# Side-chain choices in a nanobody against a ribonuclease P protein

The starting design was a 117-residue nanobody modelled against the ribonuclease P protein component from Bifidobacteriaceae, on a surface of helices, strands and loops. All structures and binding outcomes described here were predicted by computation, not measured.

Target sequence: MERLKNHREFVAVLKRRRRVSDADIVLHYVVRTPSTPTGAAPARRLGLAVSKSVGNAVVRNTVKRRFRVLAHRYEHELPADCDIVLRAKPGAAHASFQSLEAQIQALFRAVMRKSEQS

Starting nanobody, numbered sequentially along its chain: EVQLVESGGGLVQPGRSLTLSCAASGSTSDFFMEGWYRQAPGKQRELVAAIISDEIFYADSVKGRFTISRDNAKNSIYLQMNSLRPEDTALYYCAREDFGETYKEYWGQGTQVTVSS

Predicted starting complex, target first:
């Protein structure tokens, strides 16, 4: 799973108002249509938003690492051509890995369902 | 609401340094992005540097010369501008983008930076 590279890409995802949430995670997303004019290969790209409300630097880095591992593990459940931002709520610092796993998987499936409705 | 106040602009010679400051007051959501933008006469406003969580982004034209930083105790951000060039001449804005229930942008009034011999 690739990473969002710049501020413009983060803002583009966050301004779309497309989001799904669970107890400890908000997922913002943009799904691109298959008719991309440039012919660019489809890619799934990830941004992480873990603010200081989650904890100190050690806690935030742990949450980021867990999000990266889980996003990579379940990326196949997302549309093939999308940008996502995983935003941690403060409770993410205290959630078990198994809880975050269940939440991320459910959120990715929700994005797929919503993309099929457009 | 959030109020942003910039300071530290001025007239300097090429190759010199300036530090811009932006003090924020008021409250936002638990997630926001903040940064520095600039607008030169006759040009569009452009991003200079931004902080998103712990990630820092720079415009290509300023990488290696400018450094953005944050002092959370003072609720302030700074822009250290080194090796200034005439093309850095612009009105510099501090901004904050709040991603709570609704999207909101907060802008300061701007501080002028002029680089000329």
């Amino acid at each position: 799973m690739e990473r969002l590279k710049n501020h413009r890409e983060f803002v583009a995802v966050l301004k779309r108002r497309r989001r799904v949430s669970d107890a400890d995670i908000v997922l913002h997303y943009v799904v691109r249509t298959p008719s991309t004019p440039t012919g660019a290969a489809p890619a799934r790209r990830l941004g992480l938003a873990v603010s200081k409300s989650v904890g100190n630097a050690v806690v935030r880095n742990t949450v980021k690492r867990r999000f990266r591992v889980l996003a990579h593990r379940y990326e196949h459940e997302l549309p093939a051509d999308c940008d996502i931002v995983l935003r941690a709520k403060p409770g993410a610092a205290h959630a078990s890995f198994q809880s975050l796993e269940a939440q991320i998987q459910a959120l990715f499936r929700a994005v797929m369902r919503k993309s099929e409705q457009s | 609401e959030v109020q942003l106040v910039e300071s530290g602009g001025g007239l300097v010679q090429p190759g010199r340094s300036l530090t811009l400051s932006c003090a924020a007051s008021g409250s936002t959501s638990d997630f926001f992005m903040e940064g520095w933008y600039r607008q030169a006469p006759g040009k569009q406003r452009e991003l200079v540097a931004a902080i998103i969580s712990d990630e820092i982004f720079y415009a290509d034209s300023v990488k290696g010369r400018f450094t953005i930083s944050r002092d959370n105790a003072k609720n302030s951000i700074y822009l250290q501008m080194n090796s200034l060039r005439p093309e850095d001449t612009a009105l510099y804005y501090c901004a904050r983008e709040d991603f709570g229930e609704t999207y909101k942008e907060y802008w300061g009034q701007g501080t002028q930076v002029t680089v000329s011999s």

All three binding loops met the target. In CDR1, Phe31 lay against the target's Leu14, Ala49 and Arg87. In CDR2, Ile52 and Phe57 shared the target's His7 and Phe10, while Asp54 paired with its Arg60 and Lys64. In CDR3, Phe99 touched target Leu14, and Tyr103 and Glu105 engaged target Lys15. Each variant was compared with its parent, the best design at that point.

## 1. Tyrosine 103 to tryptophan

The predicted affinity of this variant came out far behind the parent's. Tyr103 had rested against target Lys15 and hydrogen-bonded to it. Tryptophan is larger and lacks the hydroxyl, but the variant could not be placed reliably, so the cause remained uncertain.

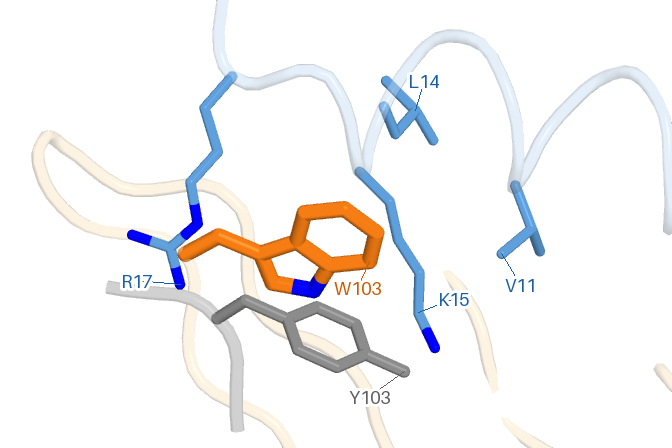
Tyrosine 103 to tryptophan, with the old side chain gray, the new one orange, and target Val11, Leu14, Lys15 and Arg17 blue. The close-ups each come from a single predicted structure, whose polar contacts are dashed; a bond that most other predictions lack is treated as absent in the text.

## 2. Aspartate 30 to asparagine and phenylalanine 31 to alanine

Together, these mutations were predicted to reduce binding greatly. Asp30 had bonded to target Ser51 through its backbone, which asparagine could also supply, whereas alanine removed the ring lying on target Leu14, Ala49 and Arg87. Lost packing was a plausible cause, although no dependable pose emerged and neither mutation was tested alone.

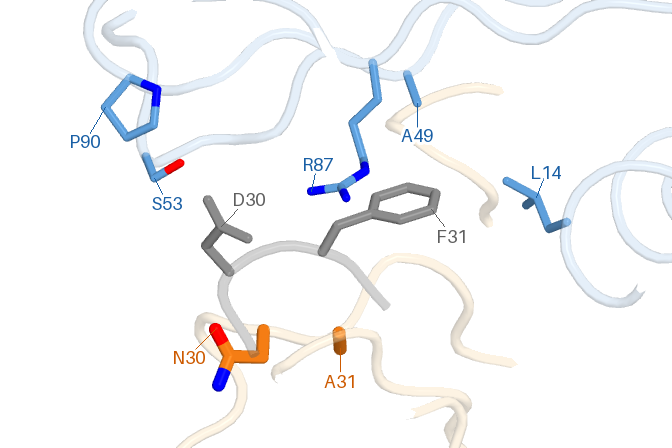
Aspartate 30 to asparagine and phenylalanine 31 to alanine, overlaid on the parent's pose near target Leu14, Ala49 and Arg87.

## 3. Serine 53 to alanine

This variant was a stronger predicted binder and became the parent. Binder Ser53 had touched target Ala49 and Val50, hydrogen-bonding to the Val50 backbone. Alanine gave up that bond, kept both neighbours and added target Ser51. A partly buried hydroxyl must repay the cost of shedding water, and this one may not have done so.

Shifts elsewhere could also have mattered. Binder Phe31 gained target His28 and binder Phe99 gained target Val11, while the binder's Met33 left target Leu14 and its Ala50 and Ile52 left target His7.

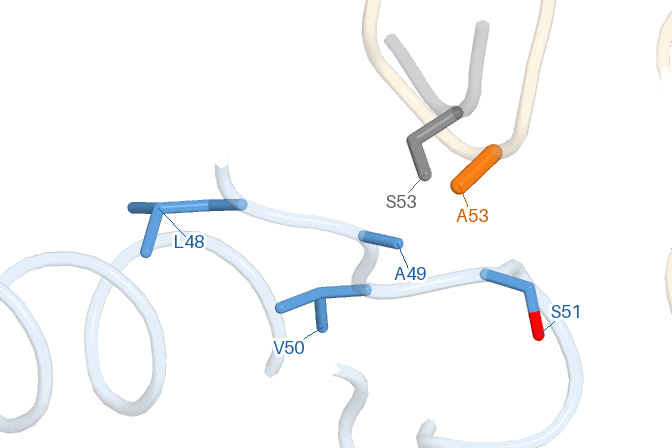
Serine 53 to alanine beside target Leu48, Ala49, Val50 and Ser51.

## 4. Phenylalanine 57 to histidine and phenylalanine 99 to tyrosine

Modelled affinity for this pair fell far below the parent's. Phe57 had covered target Asn6, His7 and Phe10, and Phe99 had covered target Val11 and Leu14. Both replacements added polarity, which may have suited these largely nonpolar contacts poorly. No trustworthy complex was obtained, and the two effects could not be separated.

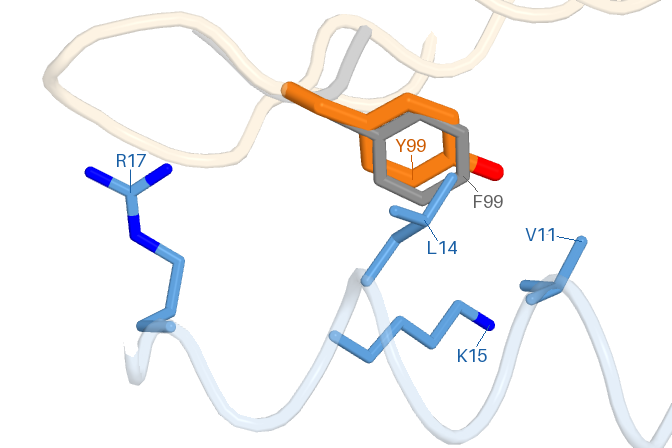
Phenylalanine 99 to tyrosine near target Val11, Leu14, Lys15 and Arg17.

## 5. Methionine 33 to phenylalanine

The prediction for this mutation was a large loss of binding. Met33 had fitted against His7 and Val11 on a target helix. A rigid ring probably could not follow that surface as flexible methionine did, although the variant's position was too uncertain to show a clash.

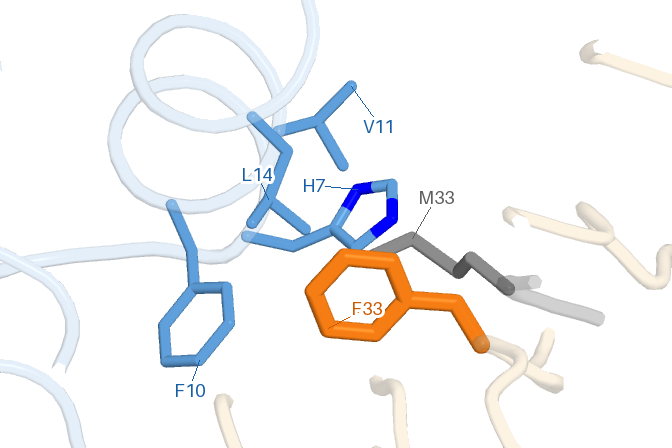
Methionine 33 to phenylalanine near target His7, Phe10, Val11 and Leu14.

## 6. Isoleucine 52 to tyrosine

This variant was modelled as a much weaker binder than the parent. Ile52 had touched target Phe10, and tyrosine kept that contact while reaching target Ala49. The contacts alone did not explain the loss. The bulkier ring or its polar hydroxyl may have been hard to accommodate.

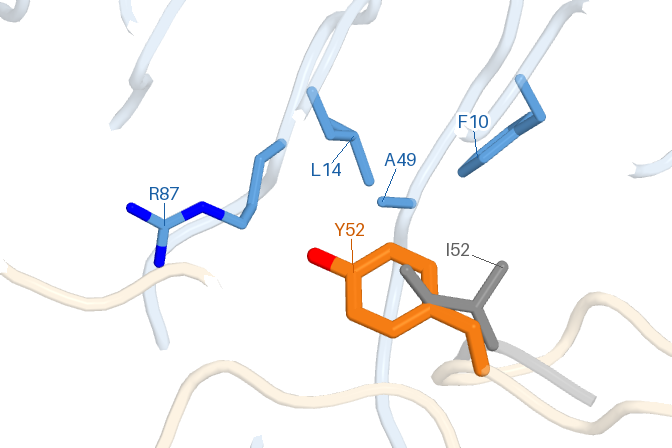
Isoleucine 52 to tyrosine among target Phe10, Leu14, Ala49 and Arg87.

## 7. Tyrosine 103 to tryptophan, on the Ala53 parent

In this background, the variant's computed affinity came out behind the parent's. Tyr103 had leaned only on target Lys15, whereas tryptophan spread across Leu14, Lys15 and Arg17. Binder Glu97 and Glu105 gained salt bridges to that lysine, but binder Phe31 lost target His28, and the backbone of binder Glu101 lost its bond to target Arg17. The larger ring seemed to win contacts at its neighbours' expense.

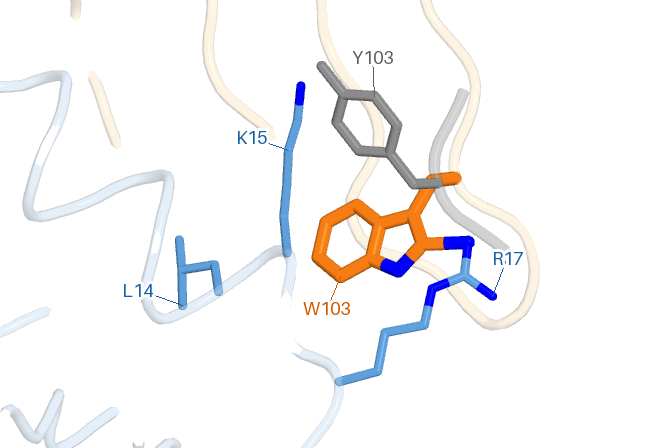
Tyrosine 103 to tryptophan beside target Leu14, Lys15 and Arg17.

## 8. Phenylalanine 31 to tryptophan and isoleucine 52 to valine

These mutations were predicted to weaken binding sharply. Phe31 had nestled among target Leu14, His28, Ala49 and Arg87, with Ile52 against target Phe10. The variant had no well-defined placement. Tryptophan may have crowded the first site, valine may have underfilled the second, or both.

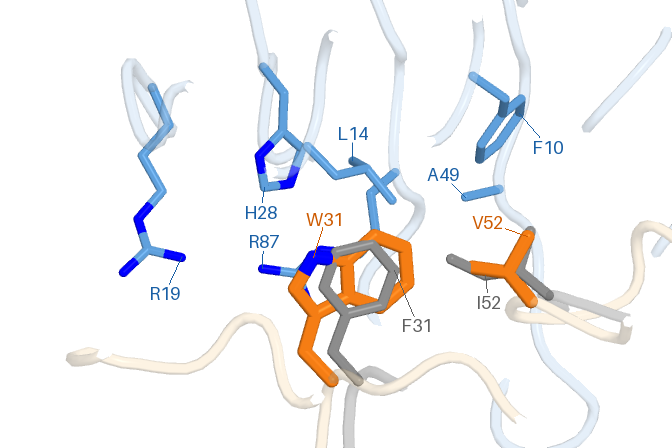
Phenylalanine 31 to tryptophan and isoleucine 52 to valine near target Phe10, Leu14, His28, Ala49 and Arg87.

## 9. Glutamate 55 to asparagine and threonine 102 to arginine

This variant was a far stronger predicted binder, and both mutations were carried forward. Like glutamate, Asn55 lay against target Phe10, but it also hydrogen-bonded to the backbone of Leu48 in a target strand. Its shorter, neutral side chain can donate as well as accept such bonds. Binder position 102 only grazed target Arg17 before and after, making Asn55 the likelier contributor, though the paired change could not establish that.

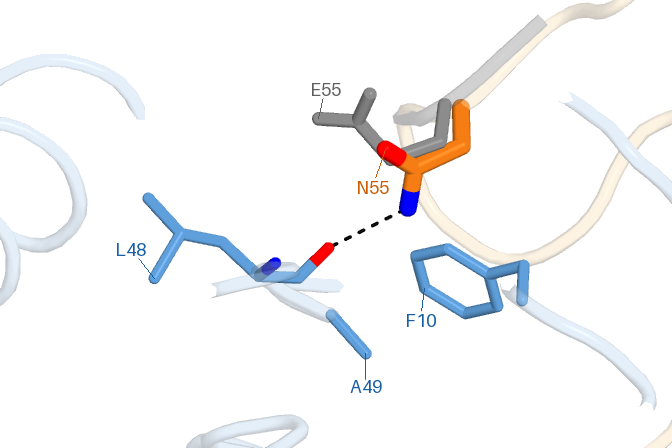
Glutamate 55 to asparagine beside target Phe10, Leu48 and Ala49.

## 10. Phenylalanine 31 to tryptophan and asparagine 55 to tryptophan

The expected affinity of this variant lagged far behind the new parent's. Large rings replaced both the phenylalanine beside target Leu14 and His28 and the amide bonded to target Leu48. Crowding at either site was plausible, but no reliable structure was available to confirm it.

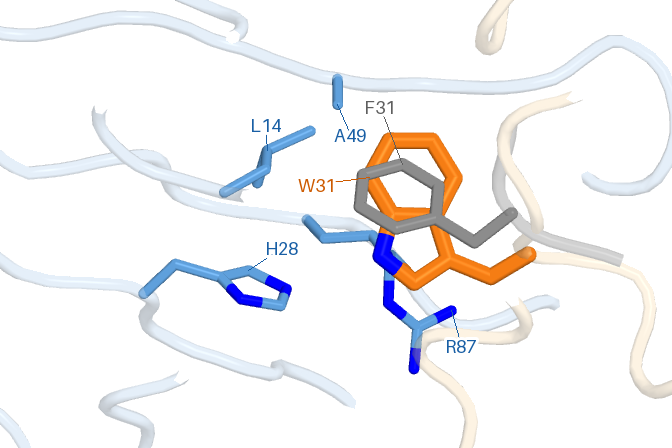
Phenylalanine 31 to tryptophan among target Leu14, His28, Ala49 and Arg87.

## 11. Isoleucine 52 to glutamate

This mutation greatly reduced predicted binding. Isoleucine had offered a hydrocarbon surface to target Phe10, and the variant found no convincing pose. Burying a carboxylate against that nonpolar ring would probably cost hydration with little in return.

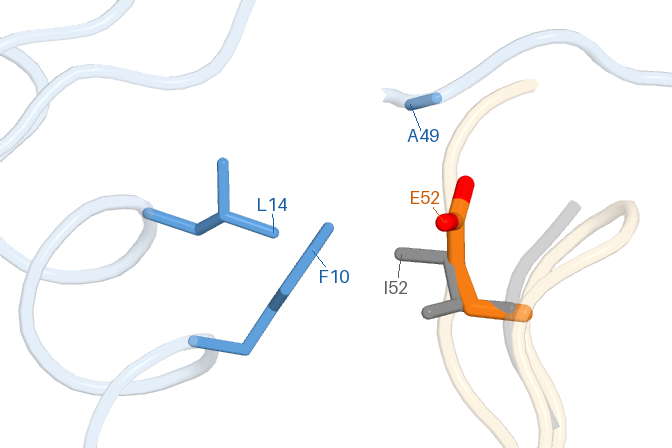
Isoleucine 52 to glutamate, overlaid on the parent's pose near target Phe10, Leu14 and Ala49.

## 12. Tyrosine 103 to glutamate

This variant was computed to be a weaker binder than the parent. Glutamate traded tyrosine's contact with target Lys15 for a salt bridge with target Arg17, and binder Glu97 paired with the lysine. However, hydrogen bonds disappeared between binder Tyr37 and target His7, and between the binder's Glu101 backbone and target Arg17. The new charge pairs apparently did not compensate.

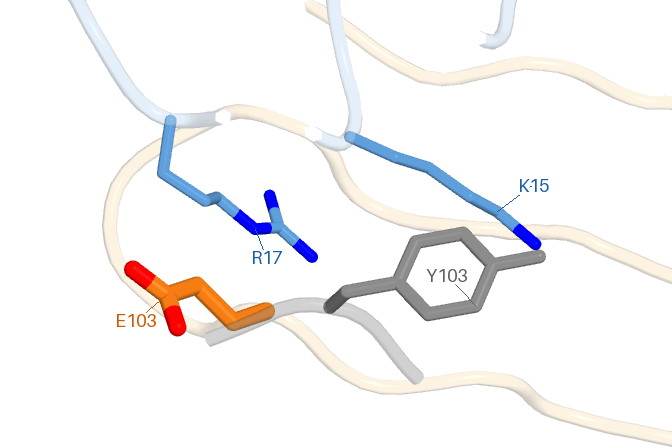
Tyrosine 103 to glutamate beside target Lys15 and Arg17.

## 13. Asparagine 55 to glutamine and phenylalanine 57 to methionine

Predicted affinity for this pair came out far below the parent's. The longer Gln55 lost the bond to the target's Leu48 backbone and merely brushed Leu48 and Phe10. Met57 kept phenylalanine's target partners, Asn6, His7 and Phe10, but offered no flat ring. Binder Asp54 also stopped packing against target Lys64. Either mutation could have been responsible.

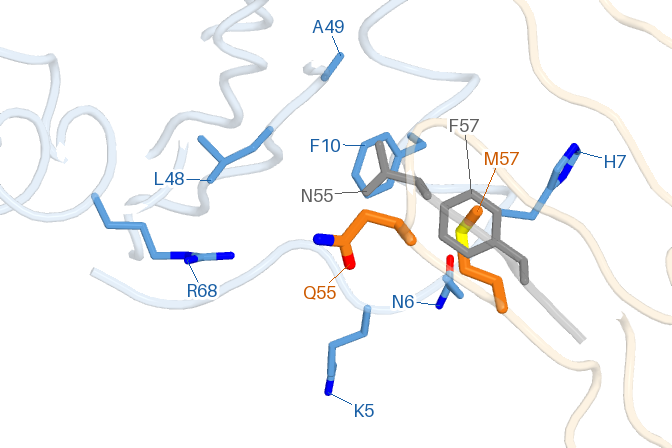
Asparagine 55 to glutamine and phenylalanine 57 to methionine near target Asn6, His7, Phe10 and Leu48.

## 14. Arginine 102 to glutamate

This mutation left predicted binding about the same, and the parent kept Arg102. Both side chains made only glancing contact with target Arg17. Tolerance of a charge reversal suggested that this position contributed little, supporting Asn55 as the source of the gain in variant 9.

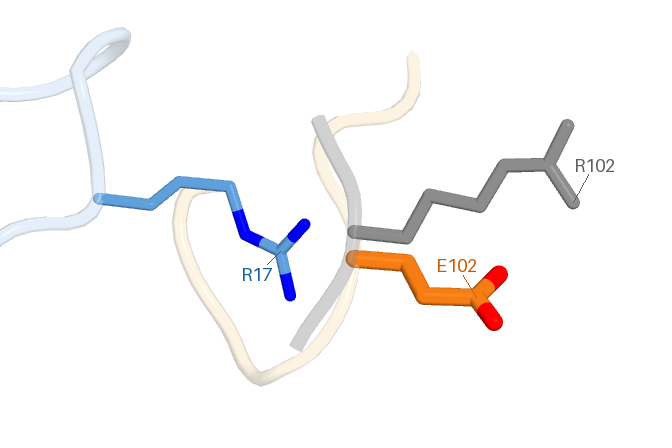
Arginine 102 to glutamate near target Arg17.

## 15. Isoleucine 52 to leucine

This variant was a stronger modelled binder and became the parent. Leucine kept isoleucine's contact with target Phe10 and added target Leu14, although binder Met33 lost target Val11. Leucine branches farther from the backbone, which may have improved the fit without tyrosine's bulk or glutamate's charge.

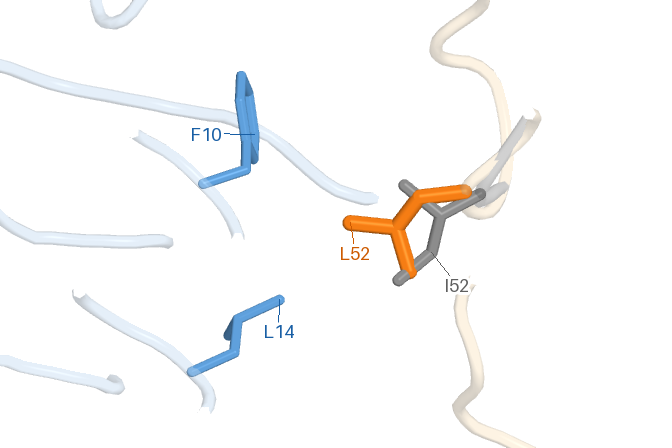
Isoleucine 52 to leucine beside target Phe10 and Leu14.

## 16. Tyrosine 103 to threonine

Computed affinity came out about even with the parent's, so Tyr103 stayed. Threonine gave up the packing on target Lys15 and scarcely reached target Arg17, while binder Glu97 and Glu105 formed salt bridges with the lysine. These may have offset the missing ring. Unlike variants 7 and 12, this one lost no contacts elsewhere.

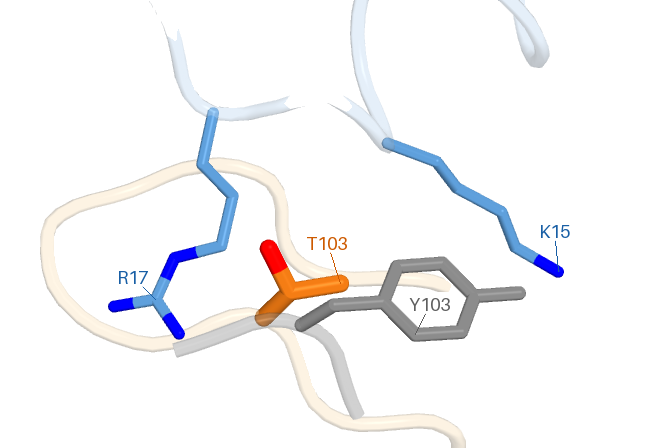
Tyrosine 103 to threonine near target Lys15 and Arg17.

## 17. Asparagine 55 to phenylalanine

This mutation was predicted to cut binding severely. Phenylalanine still touched target Phe10 but lost the hydrogen bond to the target's Leu48 backbone. Binder Met33 regained target Val11 without rescuing the variant. This single change suggested that asparagine's small size and hydrogen bonding mattered more here than added nonpolar surface.

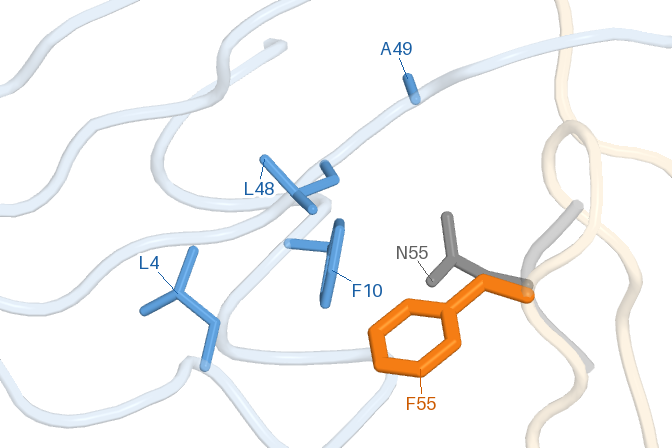
Asparagine 55 to phenylalanine near target Leu4, Phe10, Leu48 and Ala49.

## The resulting design and the target's preferences

Variant 15 ranked best overall, far ahead of the starting design in predicted binding and with a confidently modelled interface. It carried isoleucine 52 to leucine, serine 53 to alanine, glutamate 55 to asparagine and threonine 102 to arginine.

Final sequence: EVQLVESGGGLVQPGRSLTLSCAASGSTSDFFMEGWYRQAPGKQRELVAAILADNIFYADSVKGRFTISRDNAKNSIYLQMNSLRPEDTALYYCAREDFGERYKEYWGQGTQVTVSS

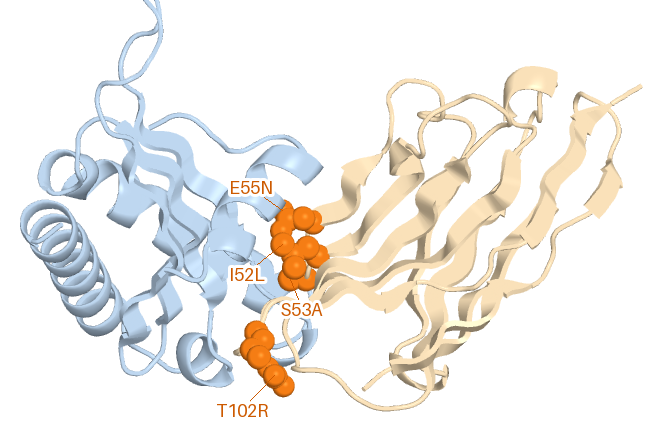
The final complex, with the target pale blue, the binder pale orange and side chains differing from the start as orange spheres.

The predictions favored closely fitted, nonpolar cover for the target's His7, Phe10 and Leu14, supplied by binder Phe31, Met33, Leu52, Phe57 and Phe99. Single mutations supported flexible methionine at 33 and leucine at 52, whereas the phenylalanines were changed only in paired mutations. Along target residues Leu48 to Ser51, the preferred binder had a small alanine at 53 and an asparagine at 55 bonded to the backbone. Binder Asp54, never varied, joined the target's Val50 backbone and Lys64.

The predictions disfavored larger rings at binder positions 33, 52, 55 and 103, and probably 31, as well as negative charge at 52 or 103. Position 102 accepted either charge, and 103 tolerated threonine. Overall, they rewarded modest adjustments of shape and hydrogen bonding in CDR2 over added bulk.